Designing a nanobody against a Flavobacterium plasmid stabilization protein

The target is a plasmid stabilization system protein from Flavobacterium, or possibly one domain of it. The site is a mostly helical surface, with a neighbouring strand, where acidic and hydrophobic side chains lie close together. Every structure and every effect on binding described here is a computational prediction, not a measurement.

Target sequence: MKKKHRLIITAQAEINISDAFEYYEYNQPHVGEYFLSVLEKCFLSIETNPEIYKIAFSNFRQAKVPKFPFVVIYKVELNEIIVAKVFHTYRNPIKKIK

Starting nanobody: QVQLVESGGGLVQAGGSLRLSCAASGFDFSKANMHWYRQAPGKEREWVAAIRAGGGSTHYADSVKGRFTISRDNAKNTVYLQMNSLKPEDTAVYYCNVIRFSPSSFFKFYWGQGTQVTVSA

Computed backbone of the complex, before any changes:
């Protein structure tokens, strides 16, 4: 039986996702909902194959959110996938840490 | 389980004020962004105001900016909407909303049952 990682969305990532949803929904009804639907598919891809995206920095992987200028920052632990941030691509959080 | 219960609606004359409350339970309220929406008869539900977690920044729809104030009390797990200078076009059912995250469904919108606000000319 293949080991299955549990996907965990951190409190910081939840805030990131809520802020992005609000930004899009304020500008046009239903665009925030569309963002969430695309992000959900991205999370399903990560859950299905946790190592599908390359390591970007240290043990963090970076997945581009299709059609939106956002990336999912996550890491893979023994039994868990930890979504640490959902970040706008122009803010470049990895470079700021360095 | 997540529950949201709105209260404070009623009938008020134009120019008047009302304060809506939304009591929340079943989640860590202090870590959640909270929203108010409204729906007038025959219209789509529309966003009205948002307040970020941690007593953070507030945002308003243009139609209510300067007249409505959203606030929260994390000790009481309650979000408020102070509505001043009410107009007949503010007549609607007002809903409290939160987006929650779970392993099984990733994102879920939770709504209260709503509270009626009627503004007479």
């Amino acid at each position: 039986m293949k080991k299955k990682h549990r996907l965990i969305i951190t409190a910081q990532a939840e805030i990131n996702i809520s802020d992005a949803f609000e930004y899009y929904e304020y500008n046009q009804p239903h665009v925030g909902e569309y963002f969430l639907s695309v992000l959900e598919k991205c999370f399903l891809s990560i859950e299905t194959n946790p190592e599908i995206y390359k390591i970007a920095f240290s043990n963090f992987r970076q997945a581009k959110v299709p059609k939106f200028p956002f990336v999912v920052i996550y890491k893979v632990e023994l039994n868990e996938i930890i979504v640490a941030k959902v970040f706008h691509t122009y803010r470049n959080p990895i470079k700021k840490i360095k | 389980q997540v529950q949201l219960v709105e209260s404070g609606g009623g009938l008020v004359q134009a120019g008047g004020s009302l304060r809506l409350s939304c009591a929340a339970s079943g989640f860590d309220f202090s870590k959640a962004n909270m929203h108010w929406y409204r729906q007038a008869p025959g219209k789509e539900r529309e966003w009205v105001a948002a307040i970020r977690a941690g007593g953070g920044s507030t945002h308003y729809a243009d139609s209510v900016k300067g007249r409505f104030t959203i606030s929260r009390d994390n000790a009481k797990n309650t979000v408020y909407l102070q509505m001043n200078s009410l107009k007949p076009e503010d007549t609607a059912v007002y809903y409290c909303n939160v987006i929650r995250f779970s392993p099984s469904s990733f994102f879920k919108f939770y709504w209260g049952q709503g509270t009626q606000v009627t503004v007479s000319a």

Both chains are numbered sequentially, without an antibody numbering scheme. In the starting model, the binder's N33, H35 and R52 make polar contacts with target D19 and E22, while W47 and H59 rest on target Y26. From CDR3, R100 pairs with target E14, and I99, F101, F106, F107 and F109 cover a largely hydrophobic surface. Each variant changes the binder and is compared with the working design, the best one so far.

The first variant combines R100F, F101L, S105I and F109P, and is predicted to diminish binding sharply. It yields no reliable model of the complex. Previously, R100 formed a salt bridge with target E14, F101 lay against target I9, E14 and I17, and F109 covered target F21 and L36. Losing a charge pair and two rings could explain the result, but the changes cannot be separated.

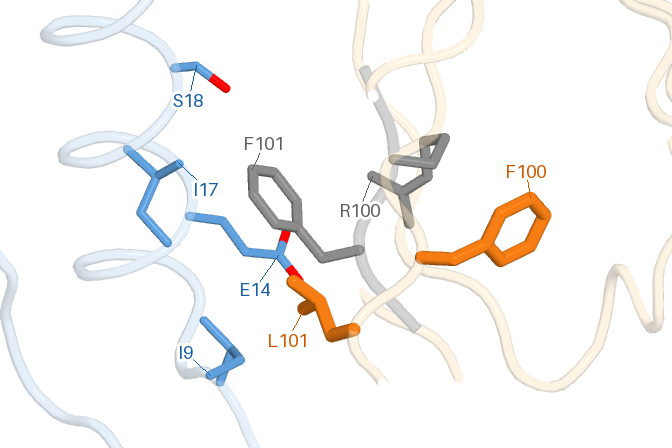
F101L and R100F near target I9, E14, I17 and S18, with old side chains in gray, new ones in orange and target residues in blue. Throughout, dashed lines are the polar contacts of just the one model drawn; the discussion ignores those that don't recur across predictions.

S105D is predicted to be neutral. Serine and aspartate both merely graze target E40, probably too lightly for the added charge to matter. The working design keeps serine.

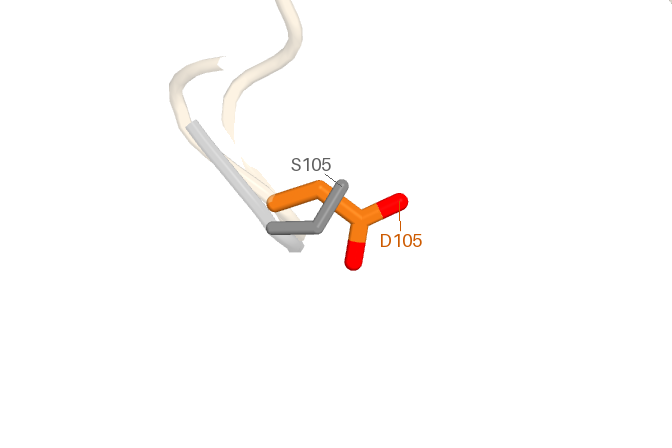
S105D, with no target residue near enough to be drawn.

With A50E, I99L, F107Y and F109G, the modelled interaction gets much weaker. The binder can no longer be placed with confidence. A50 sat beside target E22, where another carboxylate might be repelled. F107 lay among target I17, L36, L39, E40 and F43, a mostly nonpolar setting for a hydroxyl, and glycine at 109 removes a side chain that covered target F21 and L36.

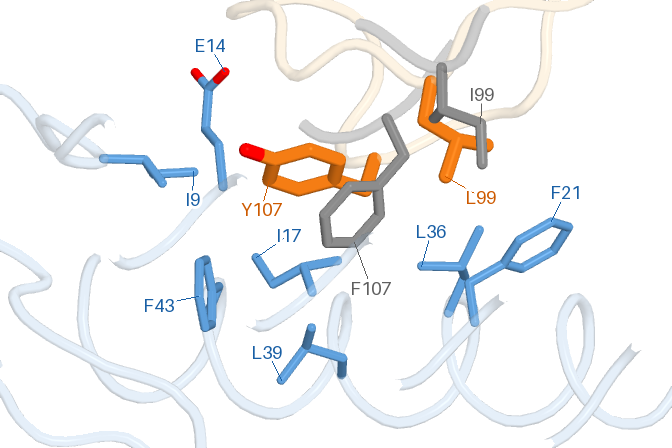
F107Y and I99L near target I9, I17, F21, L36, L39 and F43.

N33Y with P103V leaves predicted binding about the same. Tyrosine gives up the asparagine's hydrogen bonds to target D19 and E22 and rests on target I15 and S18, while valine reaches target R6. The framework gains contacts, including a salt bridge from R45 to target E33, but F107 loses target I17. Gains and losses may cancel, and neither change is kept.

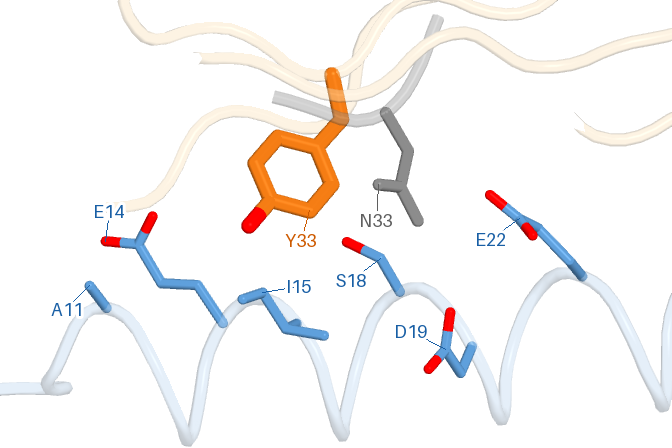
N33Y near target E14, I15, S18, D19 and E22.

The combination N33Q, R100K, F101L and F106I comes out behind in the prediction. No dependable structure shows why. Although each change keeps its chemical class, all alter reach or shape at existing contacts, including those of F106 with target L7, E40, F43 and L44.

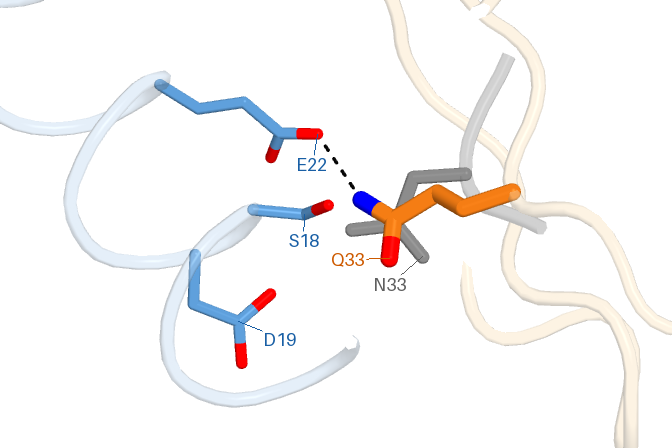
N33Q near target S18, D19 and E22.

A50F with F107I is predicted to boost binding. Where alanine scarcely reached target E22, phenylalanine lies against it. Isoleucine at 107 loses target I17 but keeps L36, L39, E40 and F43, and its backbone now forms a hydrogen bond to E40. Binder R52 loses its packing against target D19 while retaining the salt bridge. Either the fuller contact at 50 or a better seated loop could be responsible, and both changes enter the working design.

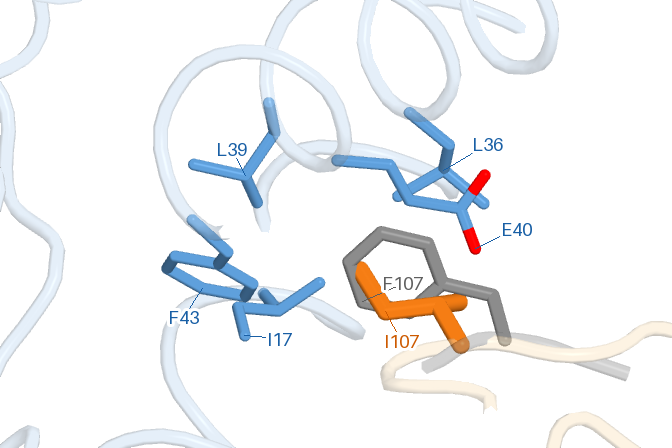
F107I near target I17, L36, L39, E40 and F43.

Next, I99T and F101T give a far poorer predicted binder. The position of the nanobody becomes uncertain. Since I99 covered target F21, and F101 covered target I9, E14 and I17, two small polar side chains probably bury too little of this surface.

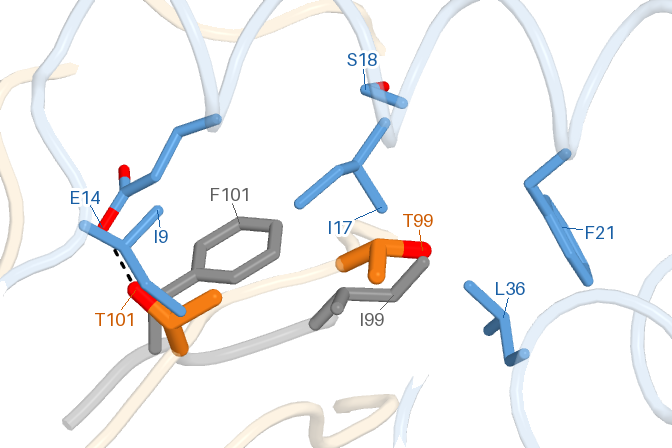
F101T and I99T near target I9, E14, I17, S18, F21 and L36.

P103G with F109L is predicted to be deleterious. Leucine retains the phenylalanine's contacts with target F21 and L36 and adds E33, whereas glycine loses the proline's packing on target R6. That loss, or a looser loop, may outweigh the gains, though the pairing leaves the cause open.

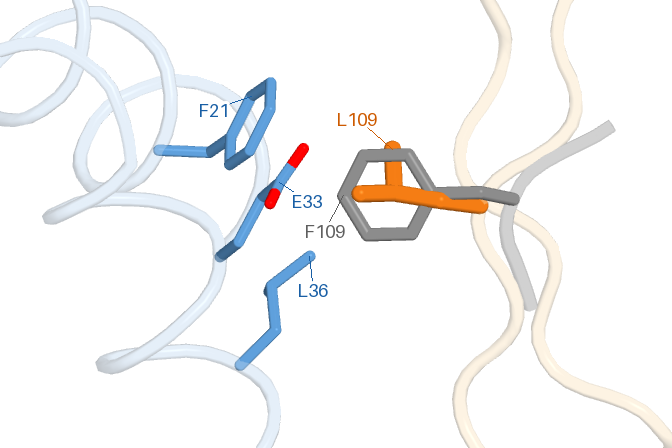
F109L near target F21, E33 and L36.

S104G alone weakens the modelled interaction. Neither residue makes a lasting contact with the target, so the contacts offer no explanation. Serine stays.

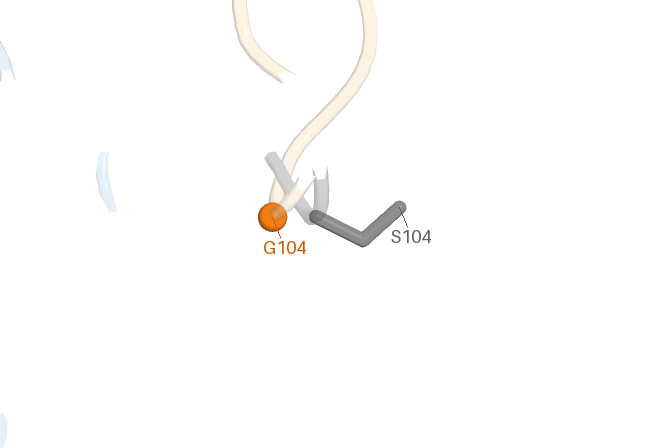
S104G, with no target residue close enough to appear.

R52K with P103L also falls behind in the prediction. Lysine preserves the salt bridge to target D19, and leucine touches target I8 in place of the proline's contact with R6. The difference may lie in the geometry of the charge pair or in the loss of proline's backbone constraint.

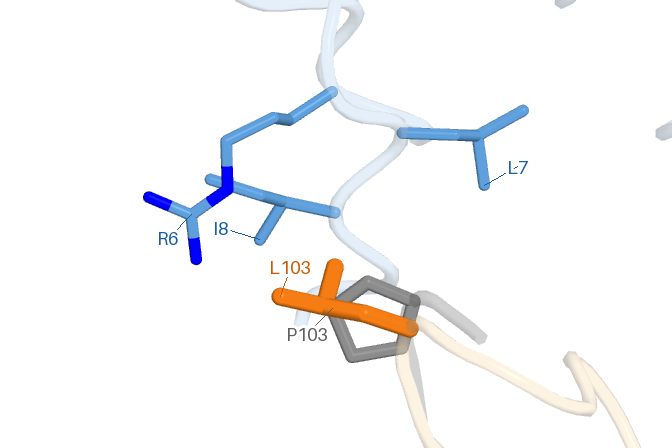
P103L near target R6, L7 and I8.

A variant carrying A32R, S105G, F106R and F109L comes out ahead in the prediction. Position 32, previously without a steady contact, now forms a salt bridge with target E14. Leucine at 109 again adds target E33 to F21 and L36, and binder Y37 gains a hydrogen bond to target E25. Arginine at 106 keeps only target L44 from the phenylalanine's contacts with L7, F43, L44 and E47, while G105 lies lightly against target L7, I9, E40 and F43. The new charge pair and a resettled loop are plausible contributors, but no change is isolated. All four are carried forward.

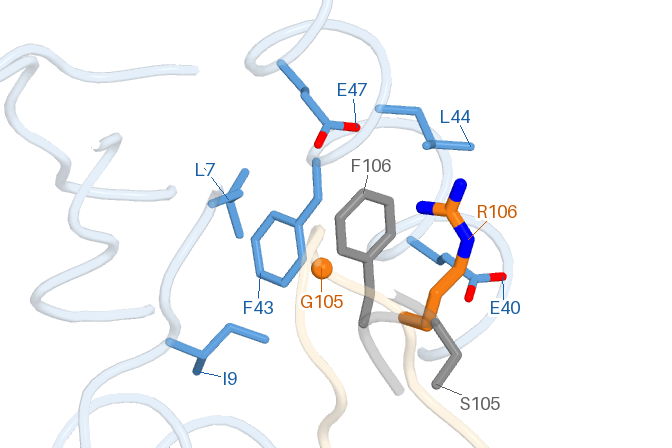
F106R and S105G near target L7, I9, E40, F43, L44 and E47.

Together, R52G, T58E, H59L and I107Y are predicted to be strongly deleterious. No trustworthy complex emerges. Glycine cannot keep the salt bridge to target D19, and H59 had touched target Y26, I97 and K98. Tyrosine again brings a hydroxyl toward target L36, L39 and F43, although it has appeared at 107 only alongside other changes.

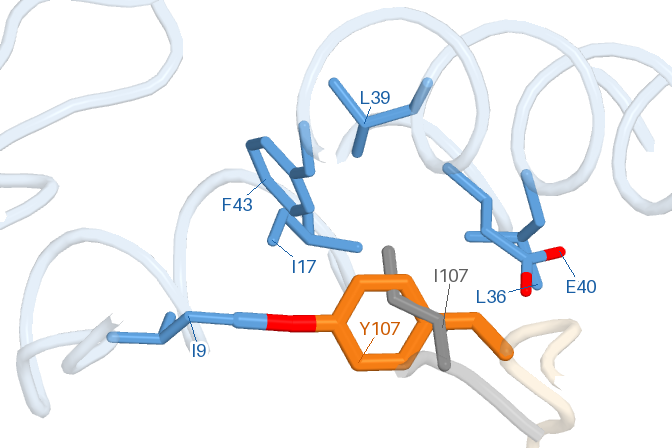
I107Y near target I9, I17, L36, L39, E40 and F43.

Predicted binding drops steeply with N33H, H35Y, G105I and L109F. Here too the arrangement of the complex is unresolved. N33 and H35 both formed hydrogen bonds to target E22, which larger side chains may disturb. Isoleucine could also crowd the space where G105 approached target L7, I9 and F43.

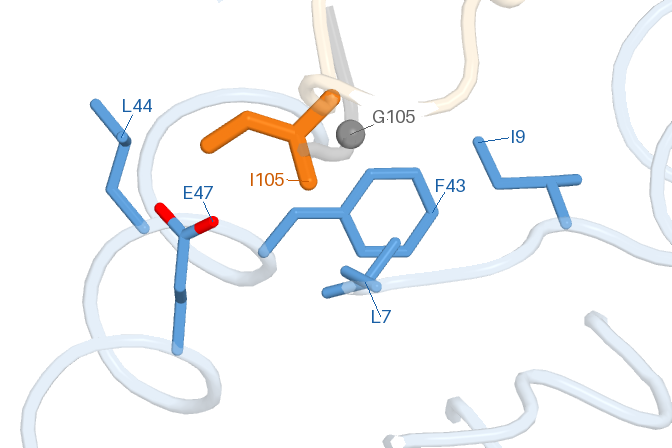
G105I near target L7, I9, F43, L44 and E47.

R52M, S57R, F101I and P103Y make a much poorer predicted binder. Methionine loses the salt bridge to target D19, but the new R57 forms one. Isoleucine keeps the contacts of F101 and adds a backbone hydrogen bond to target E14, and tyrosine lies on target R6 and I8. However, binder N33 and H35 both shift their hydrogen bonds from target E22 to S18. This suggests that new contacts do not readily make up for a disturbed polar network.

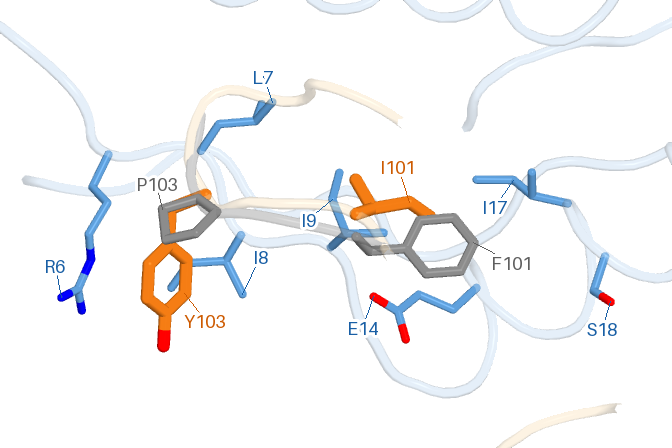
F101I and P103Y near target R6, L7, I8, I9, E14, I17 and S18.

S104G, made in the current working design, is predicted to be beneficial. Serine only brushed target L7 and E47, whereas glycine forms a backbone-to-backbone hydrogen bond with L7 in the target's strand. The same change was unfavorable before the variant that introduced G105 and R106. Glycine's flexibility seems to pay only when the surrounding loop can bring it to a partner. G104 joins the working design.

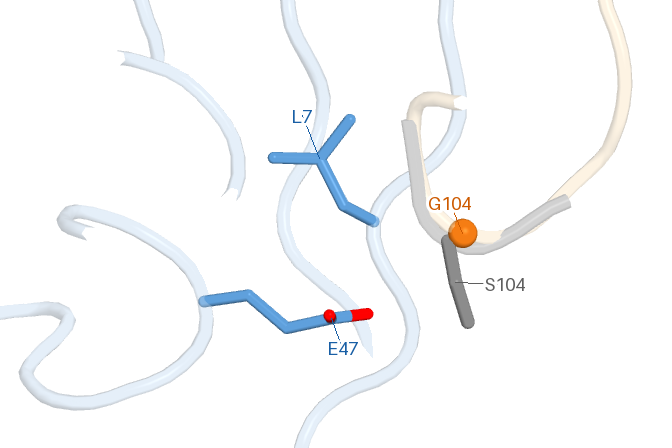
S104G near target L7 and E47.

R32F with F101L is predicted to reduce binding greatly. Phenylalanine at 32 loses the salt bridge to target E14 and finds no steady replacement. Leucine at 101 still touches target E14 and I17 but no longer reaches I9. Both losses are plausible causes.

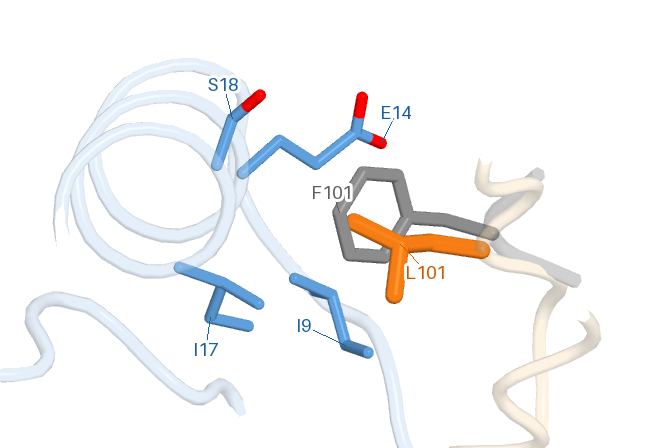
F101L near target I9, E14, I17 and S18.

With N33Q alone, the modelled interaction gets weaker. Glutamine rests on target S18 instead of hydrogen bonding to E22. Binder H35 also loses contact with target F21, and Y37 its hydrogen bond to target E25. The same amide, one carbon farther out, apparently fits this network less well.

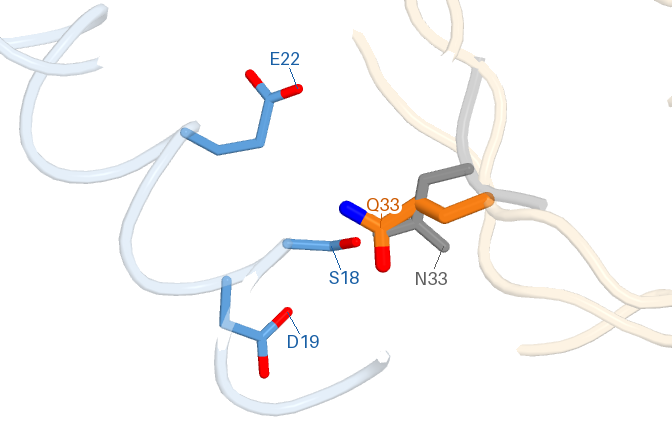
N33Q near target S18, D19 and E22.

R52N with P103A comes out far behind in the prediction. Asparagine, shorter and uncharged, loses the salt bridge to target D19, and alanine loses the proline's contact with target R6. The hydrogen bond from binder H35 to target E22 disappears too, so the disturbance seems to spread beyond the changed positions.

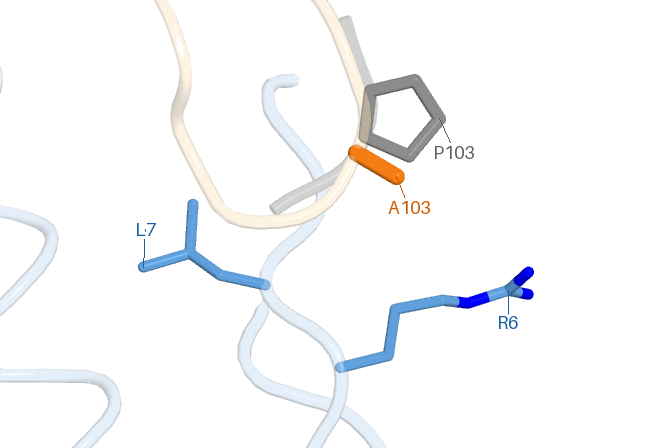
P103A near target R6 and L7.

The best design overall carries A32R, A50F, S104G, S105G, F106R, F107I and F109L. It is a far better predicted binder than the start, and its interface is modelled with confidence.

Final sequence: QVQLVESGGGLVQAGGSLRLSCAASGFDFSKRNMHWYRQAPGKEREWVAFIRAGGGSTHYADSVKGRFTISRDNAKNTVYLQMNSLKPEDTAVYYCNVIRFSPGGRIKLYWGQGTQVTVSA

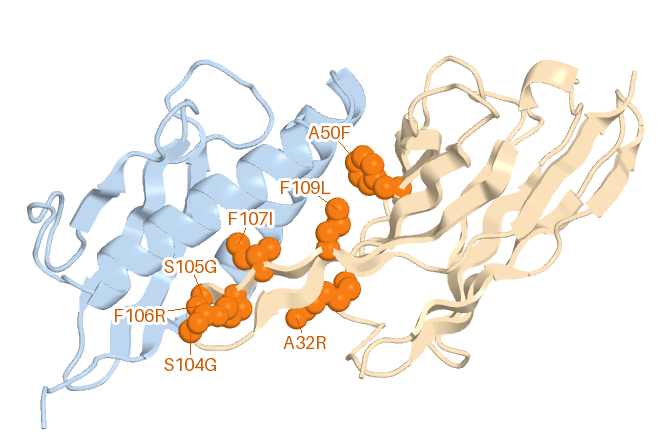
The final complex, with the target in pale blue, the binder in pale orange and side chains that differ from the start as orange spheres.

For this target, the predictions favor a binder that meets the acidic helix face with well-placed cations and hydrogen bond donors. Arginines at 32 and 52 pair with target E14 and D19, N33 and H35 hold target E22, and Y37 reaches target E25. The rings of F50 and W47 rest on target E22 and Y26.

In CDR3, they favor hydrophobic side chains: I99 on target F21, F101 on I9 and I17, I107 on L36, L39 and F43, and L109 on F21. Proline at 103 meets target R6, and glycine at 104, in the loop containing G105 and R106, lets the backbone bond to target L7.

The predictions argue against lengthening N33 to glutamine. With less certainty, because these changes came in combinations, they also argue against replacing R52 or F101, placing polar groups at 99 or 107, adding bulk at 105 in the final loop, or removing the hydrophobic side chain at 109.